# Designing a nanobody against lactoylglutathione lyase

The target is lactoylglutathione lyase from Lactococcus.

Target sequence: MITLNVNSLVNAEIFWKTLGLEDEIALNEAPESVPQNLAVEVKHLKEIYDKVVDLGLALSPITATADHRQLFSFVGPEGNLFILIEQEQK

Starting nanobody (VHH), numbered sequentially along the chain: QVKLEESGGGLVQAGGSLRLSCAASGSTSSLYVMGWFRQAPGKEREFVADILLLFGITYYADSVKGRFTIYRDNYKNTVYLQMNSLKPEDTAVYYCNAFDLDDGENYWGQGTQVTVSS

In silico complex, binder last:
């Protein structure tokens, strides 16, 4: 789980719940927060990818890390670049 | 570790152009994205442009779209920011940024000053 500073807590809660990632991201309201690059490990990466496509957000194609985990990135509503990496299974 | 070194800043008249360079050195094989942020005095650092190194896909802040172009040198770990039609509000210290997939870290340069006079 990562902590994300957001300008609008309400909008961010809706967004991450829409992606099904409310358990992976803890939100902190910080009105003067600025965009940054963030890596997030997620389950079900392809499902999330399809949701991001449906939202019309700018995103990369899916590729893989050197250890063969899938990843893609997208630009969130406050300008952060999120790099989503599929979590290793036990 | 990754080191980033910016260059190309300076003083320029409004309407002019500058090209910034950022050379990455060290353990660069797992860099995913490189980009530029800027900080004007008394303001917070803001995003300017990114390039995804594998894909060549670029992203721009709305305030610079159509005026700035980020691109990379295919033969070096160097990215450039071509800044055209410069305005006084573009005056800032410009910082190079890189994100490394291997350690999950953001790296920052020391910054290069850009000053646009009216």
């Amino acid at each position: 789980m990562i902590t994300l500073n957001v300008n609008s807590l309400v909008n961010a809660e809706i967004f991450w719940k829409t992606l099904g990632l409310e358990d992976e991201i803890a939100l902190n309201e910080a009105p003067e927060s600025v965009p940054q690059n963030l890596a997030v490990e997620v389950k079900h990466l392809k499902e999330i990818y399809d949701k991001v496509v449906d939202l019309g957000l700018a995103l990369s194609p899916i590729t893989a890390t050197a250890d063969h985990r899938q990843l893609f990135s997208f630009v969130g509503p406050e300008g952060n670049l999120f790099i989503l990496i599929e979590q290793e299974q036990k | 570790q990754v080191k980033l070194e910016e260059s190309g800043g300076g003083l320029v008249q409004a309407g002019g152009s500058l090209r910034l360079s950022c050379a990455a050195s060290g353990s660069t094989s797992s860099l995913y994205v490189m980009g530029w942020f800027r900080q004007a005095p008394g303001k917070e650092r803001e995003f300017v442009a990114d390039i995804l190194l594998l894909f060549g896909i670029t992203y721009y802040a709305d305030s610079v779209k159509g005026r700035f172009t980020i691109y990379r040198d295919n033969y070096k770990n160097t990215v450039y920011l071509q800044m055209n039609s410069l305005k006084p509000e573009d005056t800032a210290v410009y910082y190079c940024n890189a994100f490394d997939l291997d350690d999950g870290e953001n790296y920052w340069g020391q910054g290069t000053q850009v000053t646009v006079s009216s």

The structures and binding effects described here are computed predictions, and experiments might show something different.

## The base of CDR3

What happens when N97Y puts a tyrosine at the base of the binder's CDR3? The edit is predicted to weaken binding. Binder N97 forms a hydrogen bond with N37, on a strand of the target, whereas the tyrosine variant cannot be placed on the target with confidence. A long aromatic side chain probably cannot stand in for a short amide here. The starting design remains the current lead.

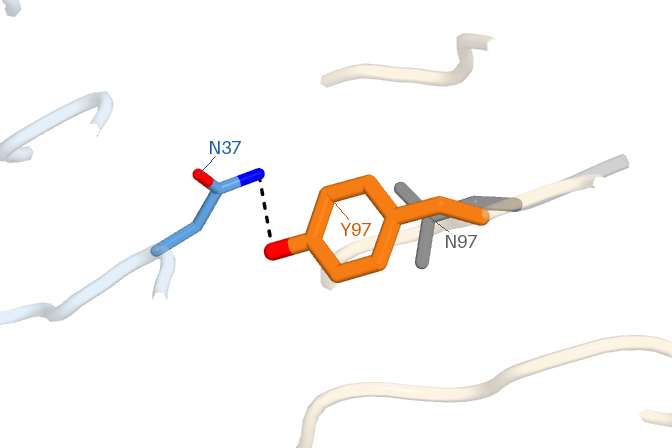
The binder edit N97Y beside target N37, with the old side chain in gray, the new one in orange and the target in blue. Here and below, any dashes link polar atoms that lie close in one sampled model; the discussion ignores those that don't recur across predictions.

## CDR2 and CDR1 near target S60, S73 and L81

How does the design respond to an aromatic ring in CDR2, through I57F? Computed binding goes down. Binder I57 only grazes S60 and P61 in a target loop, and with phenylalanine no reliable arrangement of the complex emerges. Light contact, it seems, need not mean that there is room for a bigger residue.

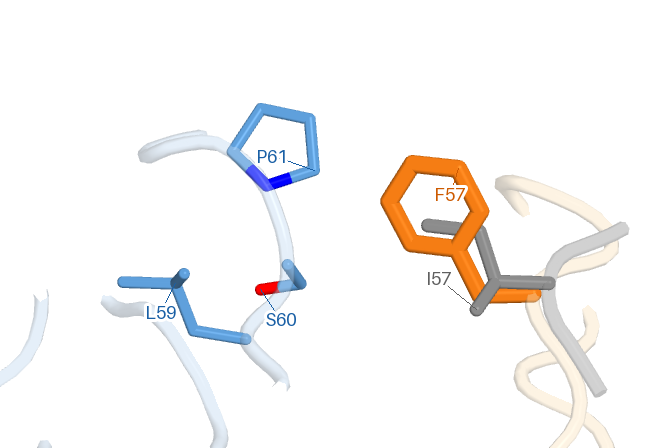
I57F on the binder, with target L59, S60 and P61.

What does the same ring do elsewhere in CDR2, as L52F? This variant is expected to be a weaker binder. The binder's L52 lies just within reach of target S60, S73 and L81. Phenylalanine keeps the position hydrophobic but is larger and more rigid, so shape may be the difficulty, although the variant's placement is too uncertain to show a clash.

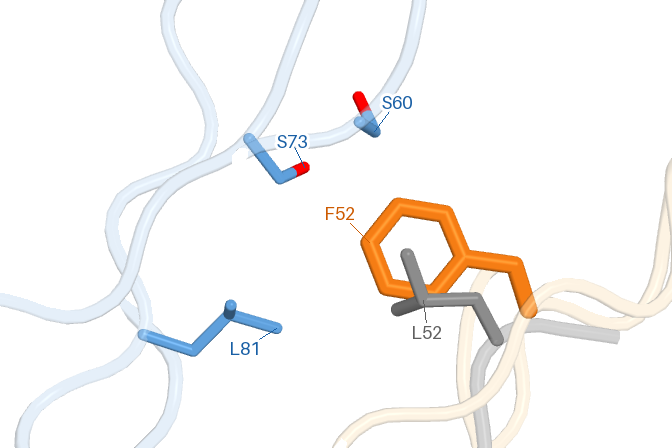
L52F on the binder, with target S60, S73 and L81.

And a smaller, more polar ring, with L52H? The modelled interface deteriorates. In principle histidine could hydrogen bond to target S60 or S73, the serines that leucine brushes, but no dependable structure supports that idea. The position may prefer a nonpolar, aliphatic side chain despite its polar neighbours.

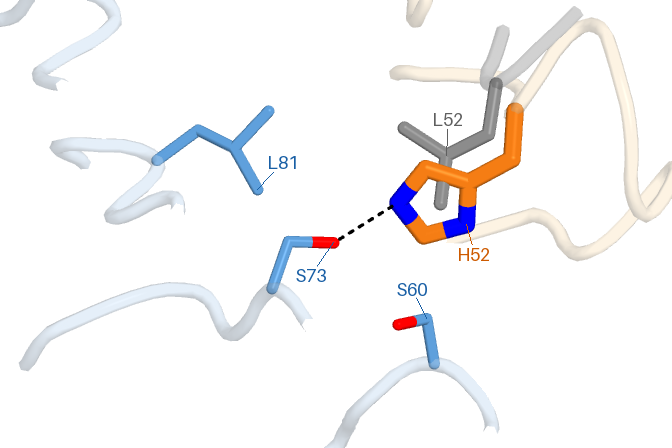
The binder's L52H edit near target S60, S73 and L81.

What comes of shortening a CDR1 side chain with V33A? The edit is predicted to be deleterious. Binder V33 rests against L81 on a target strand, and with alanine it is unclear how the nanobody sits. Removing valine's methyl groups plausibly leaves the side chain too short to cover that leucine.

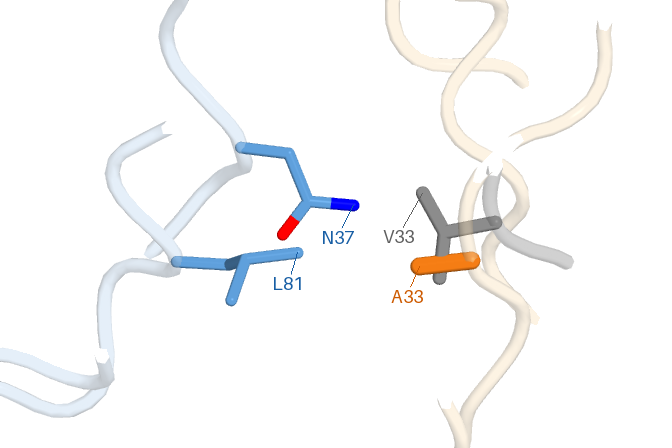
V33A on the binder, with target N37 and L81.

How does a negative charge fare in CDR2, with I57D? It is predicted to weaken binding. Isoleucine's slight contact with target S60 and P61 gives way to a poorly defined complex. Aspartate is costly to shield from water, but since phenylalanine also does worse, the broader inference is that isoleucine suits this spot in both shape and hydrophobicity.

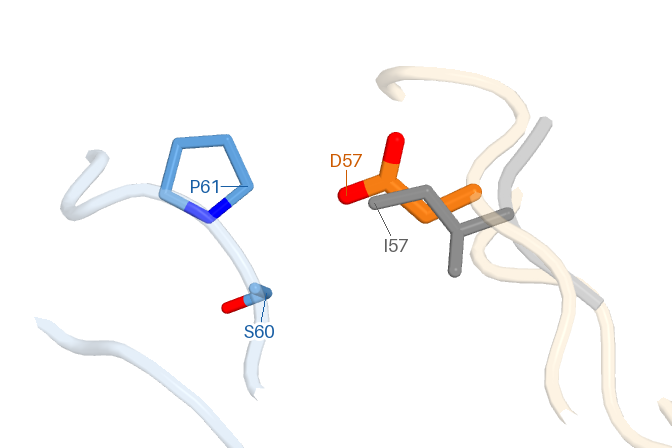
The binder's I57D edit beside target S60 and P61.

What if binder position 52 takes a small side chain, as in L52T? Computed binding falls. Threonine offers a hydroxyl where leucine skims target S60, S73 and L81, yet the prediction settles on no clear binding geometry. Excess bulk therefore cannot explain every result at this position, and leucine's particular shape may matter.

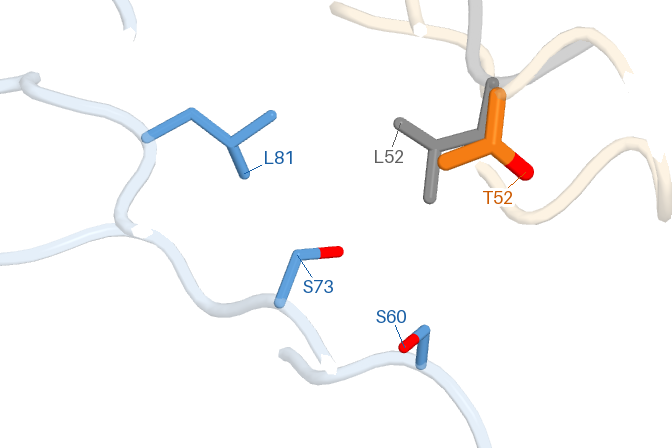
L52T on the binder, shown with target S60, S73 and L81.

Aspartate branches at the same carbon as leucine, so what does L52D do? The result is expected to be a weaker binder. No trustworthy contacts replace leucine's light ones with target S60, S73 and L81. A similar outline is apparently not enough when it carries a charge, and the starting design is still the current lead.

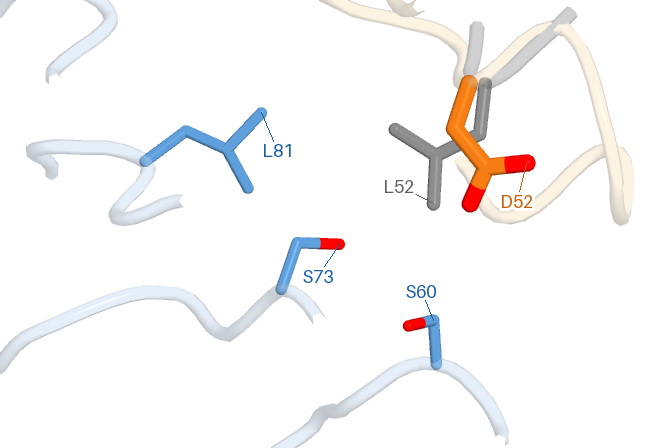
The binder's L52D edit, with target S60, S73 and L81.

What follows when Y32L makes an aromatic CDR1 residue aliphatic? The modelled interface deteriorates. Binder Y32 lies against target L71, S73 and I83 and hydrogen bonds to S73, while the leucine variant has no well-defined position. Tyrosine likely suits this mixed strand surface because it offers both a broad ring and a polar tip, and leucine has neither.

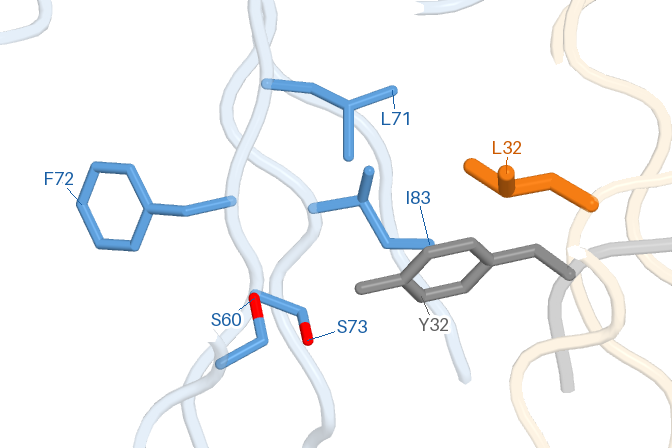
Y32L on the binder, with target S60, L71, F72, S73 and I83.

## CDR3 near target L71

What about the reverse exchange in CDR3, L101Y? Computed binding goes up sharply. Binder L101 packs against target L71, and tyrosine keeps that contact while extending to target T65. Its longer, flatter side chain seems well suited to spanning a hydrophobic residue and a partly polar one.

Other contacts appear as well: binder D50 gains a hydrogen bond to target N37, and binder I57 now presses against target S60. Some of the benefit may thus come from better seating of the whole nanobody. The L101Y design becomes the current lead.

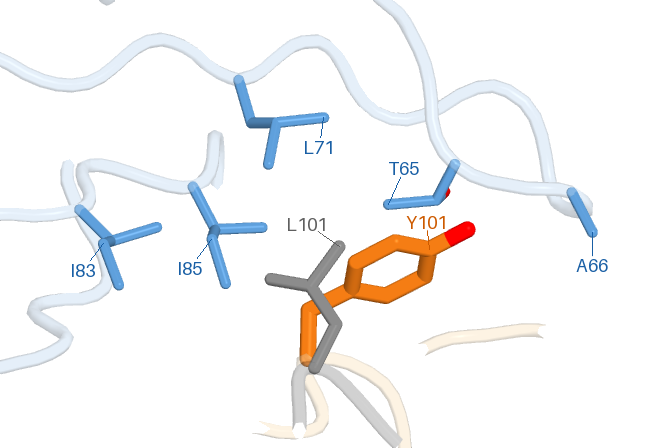
L101Y on the binder, with target T65, A66, L71, I83 and I85.

## CDR2 along the target's S60 loop and nearby strands

With Y101 in place, what does a larger CDR2 ring bring through F55W? The edit is predicted to be about neutral. Tryptophan covers target S60, P61 and T63 just as phenylalanine does. Aromatic faces often pair well with proline, and the smaller ring may already supply what this patch can use. The current lead keeps F55.

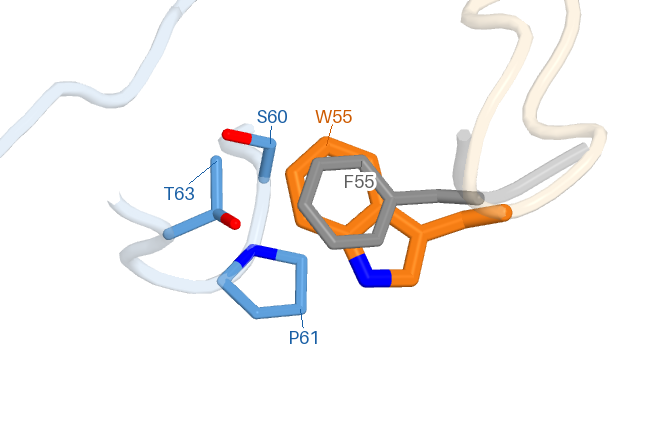
F55W on the binder, with target S60, P61 and T63.

How does the current lead take Y59L, further along CDR2? It is expected to become a much weaker binder. The binder's Y59 sits on the hydrophobic strand residues V75 and L81 of the target, and with leucine the complex can no longer be modelled with confidence. Hydrophobicity alone appears insufficient, perhaps because the contact depends on tyrosine's reach and flat shape.

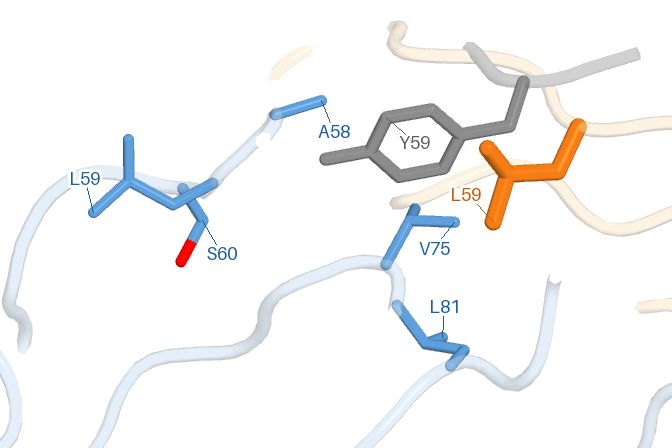
The binder's Y59L edit, with target A58, L59, S60, V75 and L81.

What is the effect of a ring bearing a hydroxyl, with L52Y? The modelled interface deteriorates badly. Binder L52 still makes only glancing contact with target S60, S73 and L81, and the tyrosine variant finds no convincing fit. Such faint contacts do not explain why larger, smaller and charged replacements all do worse. Leucine may fill a snug space or support the shape of CDR2, and it stays.

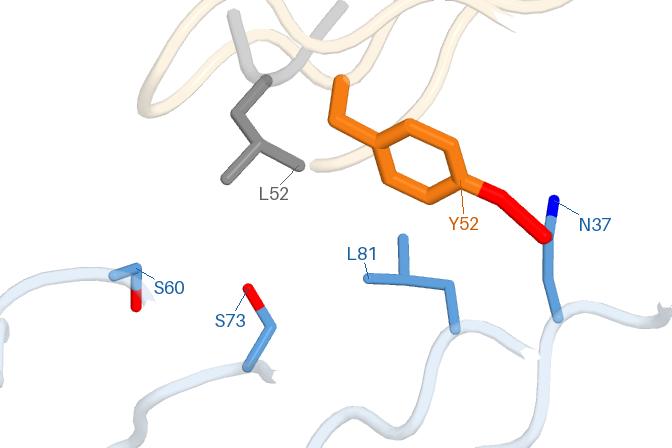
L52Y on the binder, with target N37, S60, S73 and L81.

## CDR3 along the target's N37 strand

What happens when N106F trades a CDR3 amide for a nonpolar ring? The edit is predicted to strengthen binding greatly. Binder N106, which hydrogen bonds to the backbone of target N37 in the starting design, hardly reaches that residue in the current lead. Phenylalanine lies along target N37, L38 and A39 and also meets I83.

Binder N97 loses its hydrogen bond to target N37, but the newly covered, partly hydrophobic surface appears to more than compensate. The design carrying both L101Y and N106F becomes the current lead.

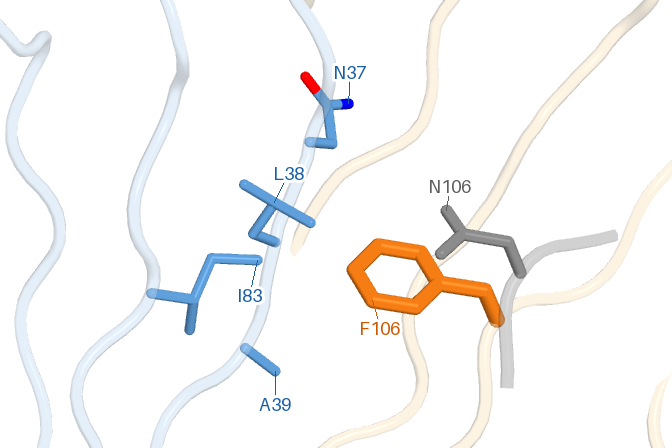
N106F on the binder, with target N37, L38, A39 and I83.

## The aromatic residues of CDR2

How does F55W behave in this round, with F106 present? Computed binding is essentially unchanged. Either ring again rests on target S60, P61 and T63, which suggests that the extra bulk is tolerated but finds nothing new to engage. F55 is retained.

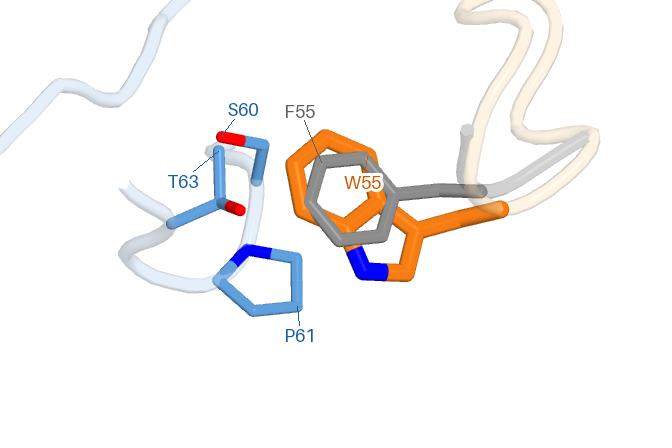
The binder's F55W edit beside target S60, P61 and T63.

And what does tryptophan do nearby, as Y59W? It is predicted to be deleterious, though less so than leucine at this position. Tryptophan contacts target V75 and L81 as tyrosine does, so the contacts alone do not explain the decline. Together, the two replacements suggest that a ring matters here and that tyrosine's size or hydroxyl fits better. The current lead keeps Y59.

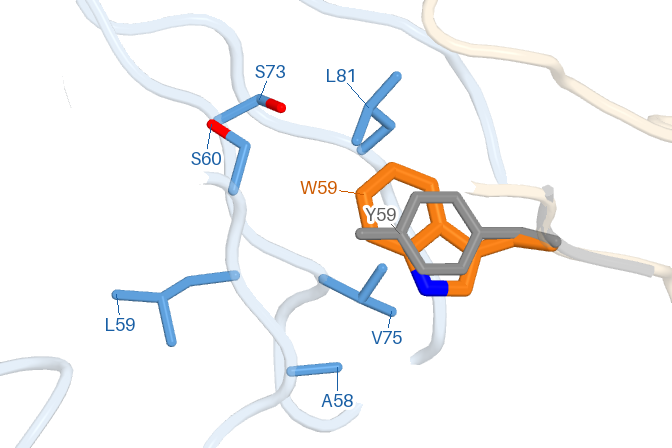
The binder's Y59W edit, with target A58, L59, S60, S73, V75 and L81.

## The whole interface

The best design overall carries L101Y and N106F. It has a confidently modelled interface and is expected to be a far stronger binder than the starting nanobody.

Final sequence: QVKLEESGGGLVQAGGSLRLSCAASGSTSSLYVMGWFRQAPGKEREFVADILLLFGITYYADSVKGRFTIYRDNYKNTVYLQMNSLKPEDTAVYYCNAFDYDDGEFYWGQGTQVTVSS

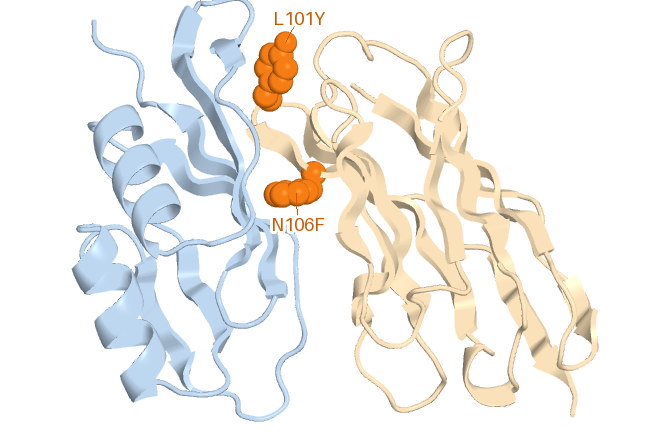
The final complex, with the target in pale blue, the binder in pale orange and the side chains changed by L101Y and N106F as orange spheres.

The predictions favor a binder that lays aromatic rings across the target's strands. In CDR3, that means a tyrosine at 101 spanning target T65 and L71, and a phenylalanine at 106 covering target N37 to A39 and I83. They also favor keeping binder Y32, which combines packing on target L71 and I83 with hydrogen bonds to target S60 and S73, and binder Y59 over target V75 and L81. At binder position 55, phenylalanine and tryptophan serve about equally against target S60, P61 and T63.

Several unedited residues complete the modelled interface, though their preferences are untested. Binder F99 meets target A39, I83 and I85, binder L54 touches target T63, and binder D50 hydrogen bonds to target N37. The nanobody's framework residues F37 and F47 cover the target stretch from P35 to N37.

Rings are not favored everywhere. The predictions prefer the binder's aliphatic V33, L52 and I57 to every replacement tried, even where their contacts look minor. They argue against rings at binder positions 52, 57 and 97, polar side chains at 52, a negative charge at 57, a shorter side chain at 33, leucine at 32 or 59, and tryptophan at 59.